# Fitting a minibinder to a helix of Large protein

A lysine stood out at one end of the target's binding site, offering a charged tip, a greasy stem and a backbone available for hydrogen bonding. The target is known here as Large protein, and the sequence may be just one domain of it. Nothing was tested at the bench: all structures and binding outcomes are a model's predictions.

Target: MQADVVANGDHSMALSGNIQLARGEIVPGTDAHHIVSRTHRLAKFSRKYLFDWRIGIDDADNGVFLPRAPGANIAGLEKANAHDPIHSKLYHATVAARLLGRRTDGAAAGRAELQSMRADMIAGVFPYRRA

Starting 94-residue binder: QEMSPEGEEYMENAVRILMMMVIGDSPEEMLELVRDAVDYMKTYLGSRGVKSVTKKELRIKILEIAKEFLEENPEASEEQKEAIREELERVKRQ

In silico complex, binder last:
């Protein structure tokens, strides 16, 4: 069994389940998106920040349900960024910079920043699409 | 609302991290990502109530940070350094 394929599926389900437990959000037509990517090379420093804060990669605060495709008509997500690959250099740089700015403020500040990035993604203003 | 010291620090961190990620890219790819960063930063600052900073002012601030980063880094190509300097001067003339 290929570990990457099974591990990705298992982590996606774990993230989705944790979001449901924390926020009660089950929305058809969405995928659970890791704000700090689990495997992407450019998310390495962001993963270290989460580790130092004892925030798990599948923690609900590191997750957001996003539409699978642009323009999906899903209540509450009409403006949300789509969950097509959003692993651009600008995306990863933005996540890292937002977390770095809270590095010395403790885990609660890290969680608040993750929540703020989640809100930006839902509002469609997170840097994820090329102009 | 004016940009806070925290906002300035965030902008500098974001641009420097982005520039680390584009070392080795072509000058054209680098400038495209810098332009994307300007667009995002304008949107982000606006969402935080900062409306006094024009897009031109942001382009200049971001290009200055990027230029300083490239000048500090021996791994940056001369083509990238020249491209960022030329773009900064072009924007200032606008």
């Amino acid at each position: 069994m290929q570990a990457d394929v099974v591990a990705n599926g298992d982590h996606s389900m774990a993230l989705s389940g944790n979001i449901q437990l924390a926020r009660g959000e089950i929305v058809p037509g969405t995928d659970a998106h890791h704000i700090v990517s689990r495997t992407h090379r450019l998310a390495k420093f962001s993963r270290k920040y989460l580790f130092d804060w004892r925030i798990g990669i599948d923690d609900a605060d590191n997750g957001v349900f996003l539409p699978r495709a642009p323009g999906a008509n899903i209540a509450g997500l009409e403006k949300a960024n789509a969950h097509d690959p959003i692993h651009s250099k600008l995306y990863h740089a933005t996540v890292a910079a937002r977390l770095l700015g809270r590095r010395t403020d403790g885990a609660a500040a890290g969680r608040a920043e993750l929540q703020s990035m989640r809100a930006d993604m839902i509002a469609g203003v997170f840097p994820y699409r090329r102009a | 609302q004016e940009m806070s010291p925290e906002g300035e620090e965030y902008m500098e961190n974001a641009v420097r991290i982005l520039m680390m990620m584009v070392i080795g890219d072509s000058p054209e790819e680098m400038l495209e990502l810098v332009r994307d960063a300007v667009d995002y930063m304008k949107t982000y600052l606006g969402s935080r109530g900062v409306k006094s900073v024009t897009k031109k002012e942001l382009r200049i601030k971001i290009l200055e940070i990027a230029k300083e980063f490239l000048e500090e880094n021996p791994e940056a190509s001369e083509e990238q350094k020249e491209a960022i300097r030329e773009e900064l001067e072009r924007v200032k003339r606008q």

That lysine, K89, was met by the binder's M21, D25 and L33. Along the same target helix, the binder's Y10, N13, I17 and L18, all in helix 1, covered a stretch running to L100. From binder helix 2, Y40 and T43 reached a target loop around V125. Each design was made from the best so far, the incumbent, and compared with it. Mutations always refer to the binder.

## 1. D36M/R48P

D36M/R48P, both in helix 2, made the binder far less likely to bind, by the model. D36 had grazed the target's L90 and R130, while R48 had bonded to its S116 and D120. The variant could not be placed reliably. Proline may have disturbed the helix, but the mutations were not separated.

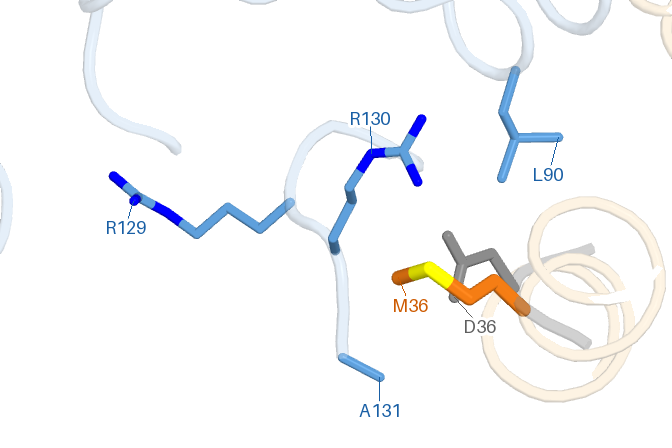
D36M overlaid on the earlier pose near target L90 and R130, with the old side chain gray, the new orange and target residues blue. Dashes in these pictures mark polar contacts in a single prediction; the discussion ignores those that don't recur across predictions.

## 2. I17V/L33F

With I17V/L33F, the modelled interface deteriorated sharply. I17 had covered the target's A93, A96 and A97, and L33 had leaned on K89. No dependable pose remained. Valine may have been too short to reach the alanines, or phenylalanine too bulky for its place.

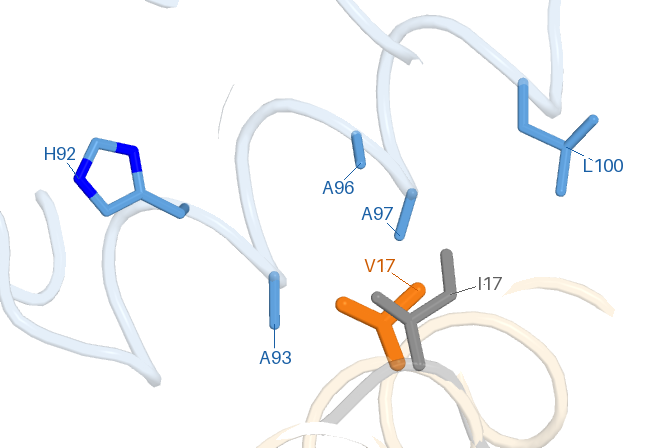
I17V overlaid on the earlier pose near target A93, A96 and A97.

## 3. T43K/I62M

T43K/I62M was predicted to improve binding and became the incumbent. T43 had touched the target's V125, but lysine held no steady contact here, and position 62 in helix 3 had none before or after. The binder's Y40 gained a hydrogen bond to target R98, so the benefit may have been indirect.

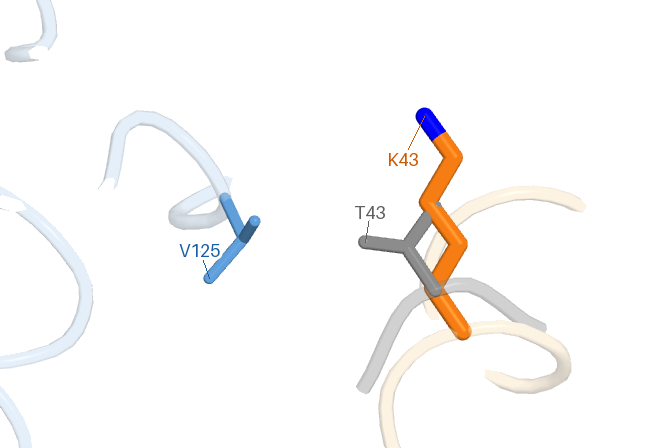
T43K beside target V125.

## 4. N13G/D36A

The model judged N13G/D36A much less likely to bind. N13 had rested against the target's L100 and D36 had brushed L90; the variant had no trustworthy placement. Glycine removes a side chain and loosens a helix, a plausible cost, though D36A could equally have contributed.

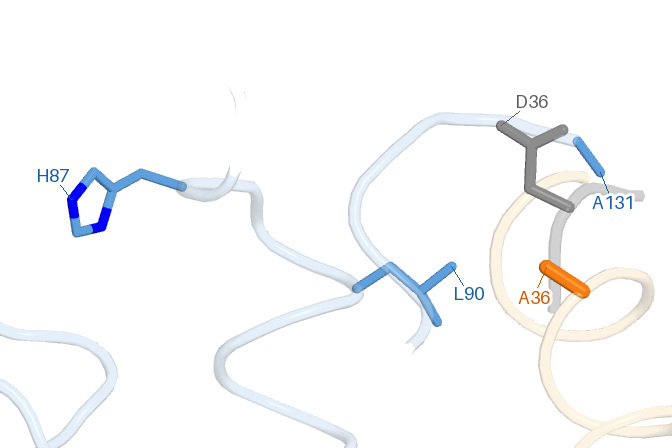
D36A near target H87, L90 and A131.

## 5. E32S

E32S, in helix 2, left predicted binding essentially unchanged. The glutamate had no lasting contact in the incumbent. Serine hydrogen-bonded to the target's R129, which the binder's L33 now also touched. Extra contacts did not guarantee a gain, and the incumbent stayed.

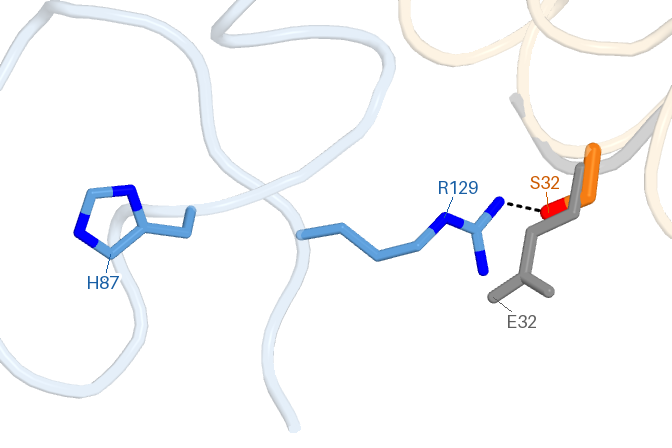
E32S near target H87 and R129.

## 6. D36E

D36E was predicted to impair binding severely. Aspartate had only skimmed the target's L90, whereas glutamate lay against R130. The contacts did not explain so large a penalty for one extra methylene at the same charge. This lone mutation did show that a lightly engaged position could be sensitive.

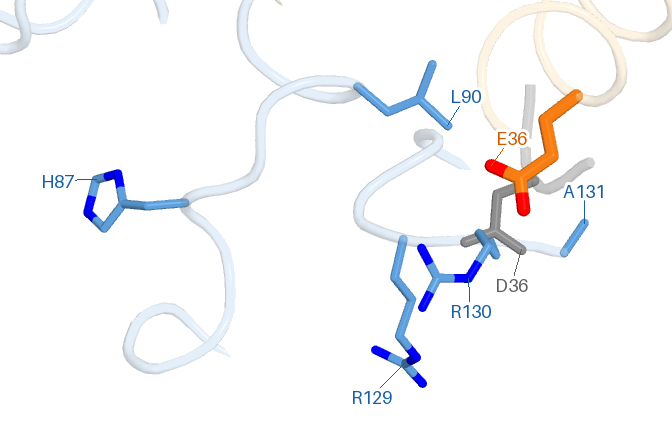
D36E near target L90, R129 and R130.

## 7. Y10I/I17E

Under Y10I/I17E, the modelled interface deteriorated drastically, leaving no credible pose. Y10 had lain across the target's A97 and R98, and I17 across its alanines. Burying a carboxylate against methyl groups is costly, making I17E the likelier cause on chemical grounds.

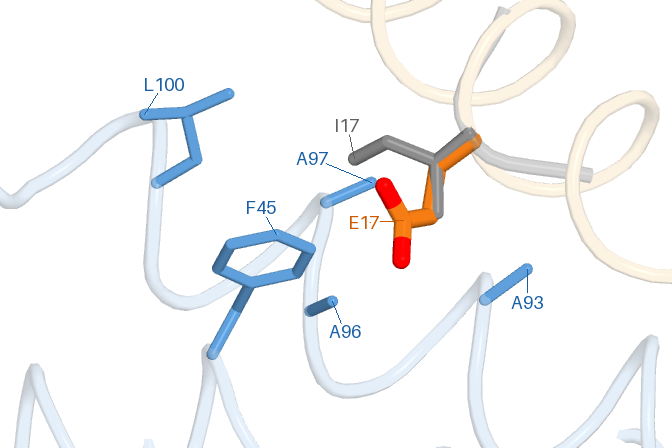
I17E overlaid on the earlier pose near target A93, A96 and A97.

## 8. G7D/L33A

G7D/L33A was far less likely to bind, by the model. Position 7 in helix 1 made no steady target contact in either form. Alanine gave up L33's contact with target K89, and the binder's Y40 lost its bond to R98. Leaving position 33 without any partner may have hurt, but G7D could not be excluded.

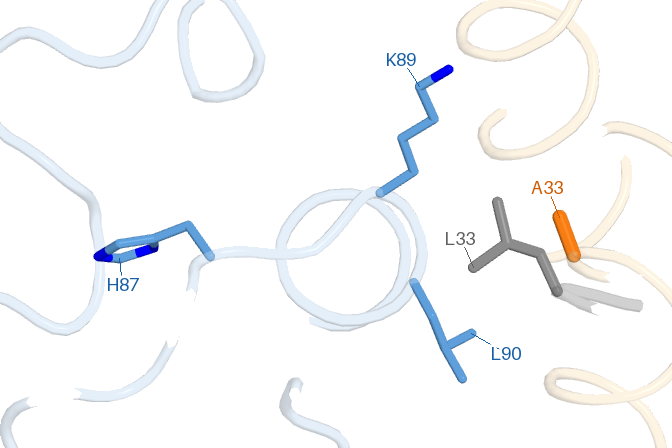
L33A near target H87, K89 and L90.

## 9. I17S/E32R

I17S/E32R greatly impaired predicted binding, and the model could not settle on a pose. Small, polar serine would cover the target's alanines poorly compared with I17. E32 had lacked a steady partner, but arginine there might have been repelled by the target's R129 and R130.

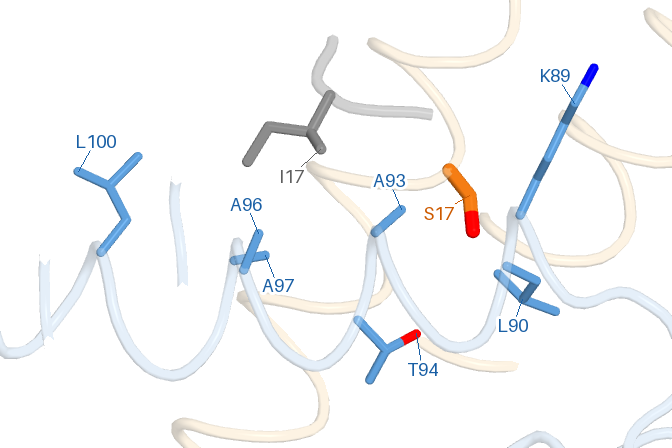
I17S overlaid on the earlier pose near target A93, A96 and A97.

## 10. A14L

With A14L, in helix 1, the modelled interface improved, and this design took over as incumbent. Alanine had scarcely reached the target's A97; leucine nestled against A93, T94 and A97, probably filling space left by those small residues. The binder's N13 also gained contact with A97 and R48 regained its salt bridge to D120, although Y40 lost its bond to R98.

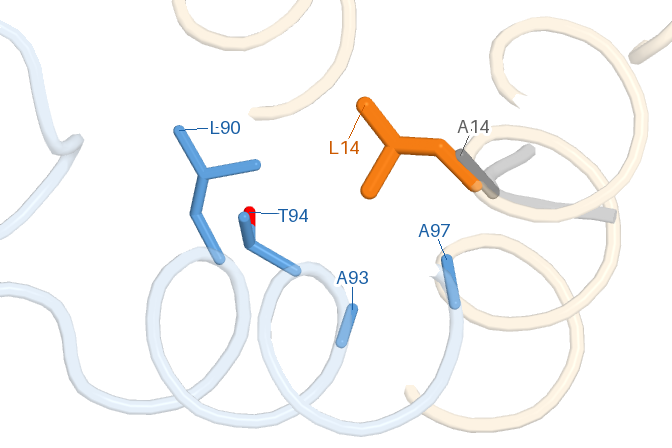
A14L near target A93, T94 and A97.

## 11. Y10F/Y40W

Y10F/Y40W was predicted to impair binding. The pose shifted: position 10 moved from the target's A97 and R98 to L100 and G101, and position 40 from T94 and P127 to L90, A93, T94 and A97. The binder's L14 lost A93 and T94, suggesting that tryptophan had displaced it. New contacts, including a salt bridge from binder E9 to target R103, did not compensate.

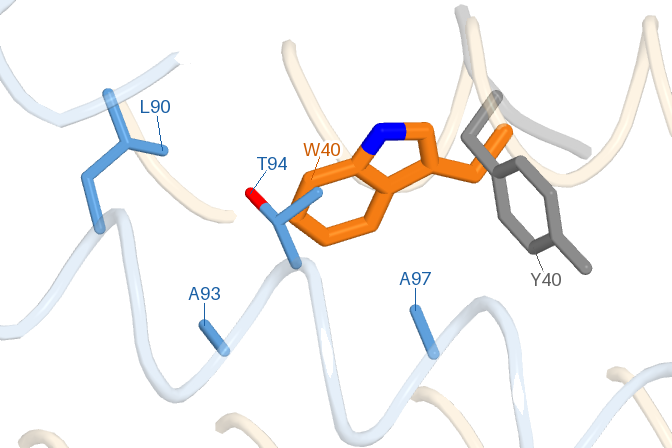
Y40W near target L90, A93, T94 and A97, with the old binder overlaid on the new pose.

## 12. L14I/R48N

L14I/R48N was about as likely to bind as the incumbent, by the model, and was not kept. Isoleucine touched leucine's patch only lightly. Asparagine gave up R48's bonds to target S116 and D120, but also removed a positive charge near R98, to which the binder's Y40 bonded again. These effects may have cancelled.

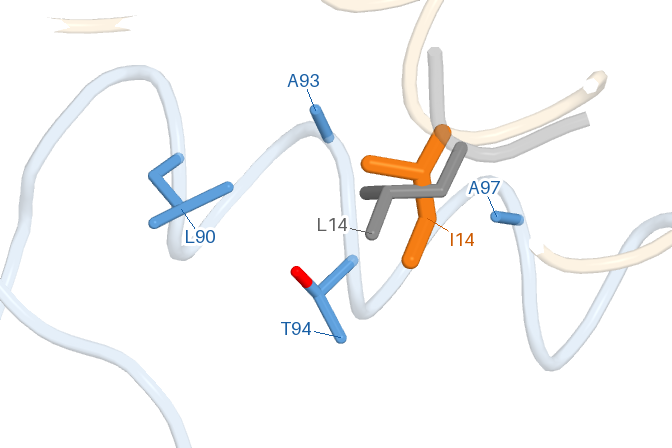
L14I near target L90, A93, T94 and A97.

## 13. Y10I/D39L

The modelled interface held level with Y10I/D39L, so the incumbent stood. Isoleucine kept contact with target R98 but not A97, and position 39 in helix 2 remained unengaged. The binder's N13 and Y40 gained hydrogen bonds while M21 lost its own. Tolerance of Y10I here pointed further toward I17E as the problem in design 7.

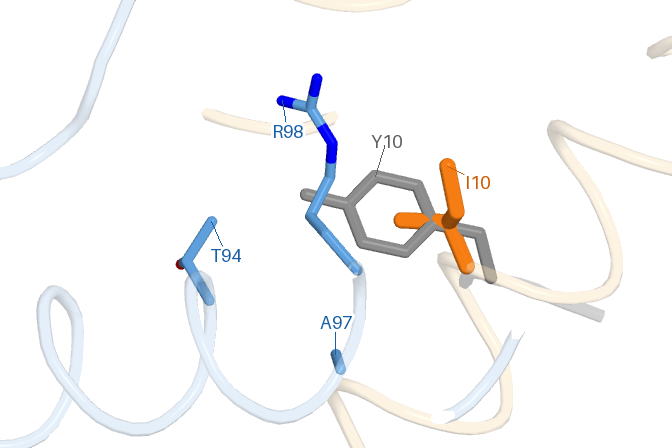
Y10I near target T94, A97 and R98.

## 14. E12R/L33E

E12R/L33E was more likely to bind, by the model, and replaced the incumbent. Position 12 in helix 1 had no steady target contact either way. E33 traded leucine's contact with target K89 for a hydrogen bond to the L90 backbone, and the binder's A37 settled against L90. Backbone amides near the start of a helix often welcome a carboxylate, which could explain the gain, though E12R may have shared in it.

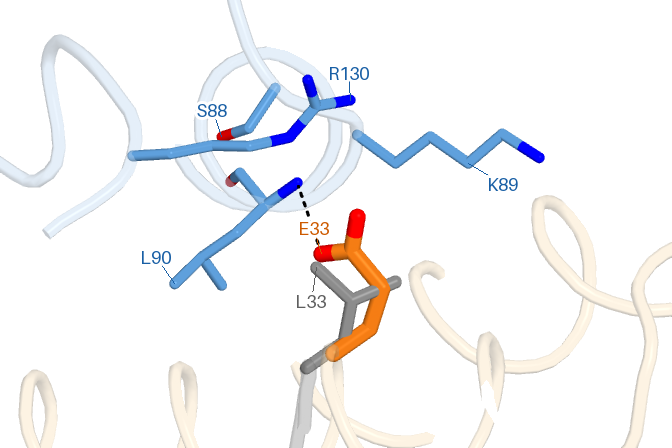
L33E near target S88, K89, L90 and R130.

## 15. D36H/K43N

D36H/K43N made little difference to predicted binding and was set aside. Histidine lay against the target's R130, while asparagine lost the contact K43 by then had with V125. The binder's E33 swapped the L90 backbone for a salt bridge to R130, and A37 left L90. Since H36 was tolerated, touching R130 seemed insufficient to explain the D36E penalty.

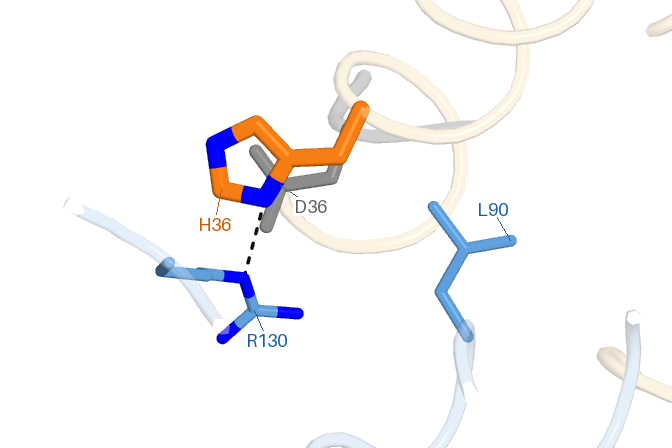
D36H near target L90 and R130.

## 16. D25Q

For D25Q, in the loop after helix 1, predicted binding stayed about the same. The salt bridge to target K89 dwindled to a glancing contact, and the binder's M21 lost its backbone hydrogen bond to that lysine. Neither appeared essential, perhaps because water competes for such bonds at an interface's edge. The incumbent remained.

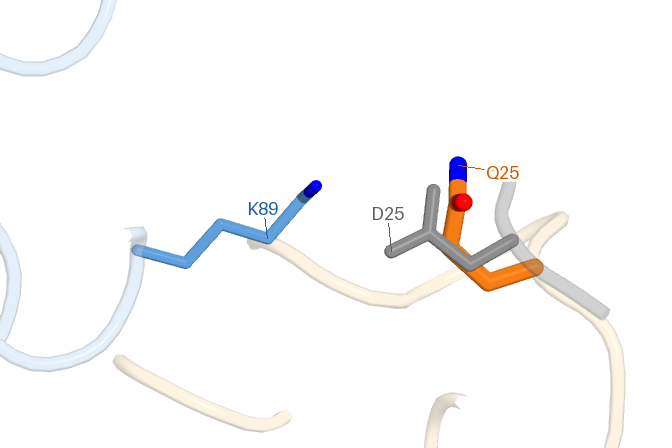
D25Q beside target K89.

## 17. L14F/R48Y

The modelled interface deteriorated with L14F/R48Y. Phenylalanine kept leucine's partners and added the target's L90, but the binder's L18 and A37 both lost L90, suggesting crowding. Tyrosine dropped R48's salt bridge to D120. Design 12 had tolerated that loss, making the ring at 14 the likelier, though unproven, cause.

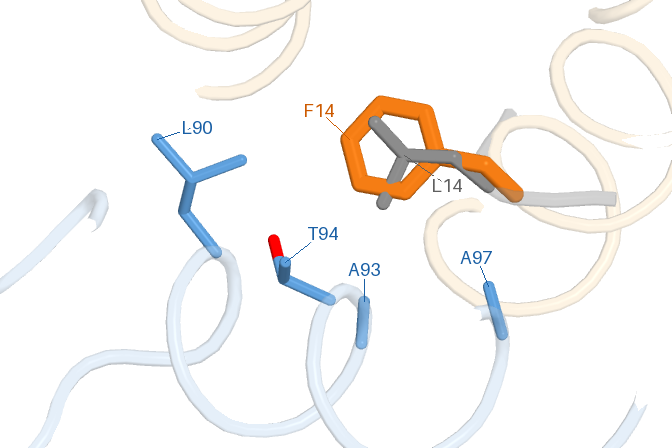
L14F near target L90, A93, T94 and A97.

## What this target wants from a binder

The best design came from design 14 and carried E12R/A14L/L33E/T43K/I62M. It was predicted to bind far better than the start, with a confidently modelled interface.

Final binder: QEMSPEGEEYMRNLVRILMMMVIGDSPEEMLEEVRDAVDYMKKYLGSRGVKSVTKKELRIKMLEIAKEFLEENPEASEEQKEAIREELERVKRQ

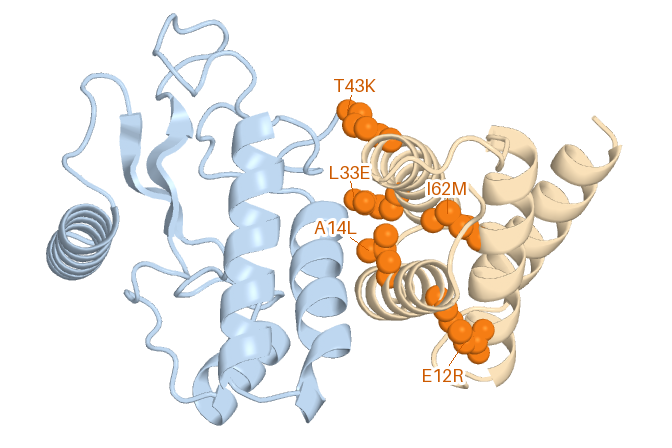
The final complex, with the target pale blue, the binder pale orange and side chains that differ from the start as orange spheres.

The predictions favored medium-sized hydrophobic side chains along the target helix from K89 to A97: the binder's L14, I17, L18 and M21. Leucine at 14 was the only gain traced to a single mutation. Every replacement of I17 fared badly, although always alongside another change, and L18 and M21 were never varied.

Around that core, the predictions favored glutamate at binder position 33, able to reach the target's L90 backbone, and retaining Y40 against T94 and P127. Binder positions 10, 25, 32, 43 and 48 each tolerated a substitution, and the salt bridges to target K89 and D120 appeared dispensable.

The clearest thing to avoid was glutamate at 36. Paired mutations also cautioned against smaller or polar residues at 17, glycine at 13, proline at 48, alanine or phenylalanine at 33, and bigger rings at 14 or 40, which seemed to take space their neighbours were already using.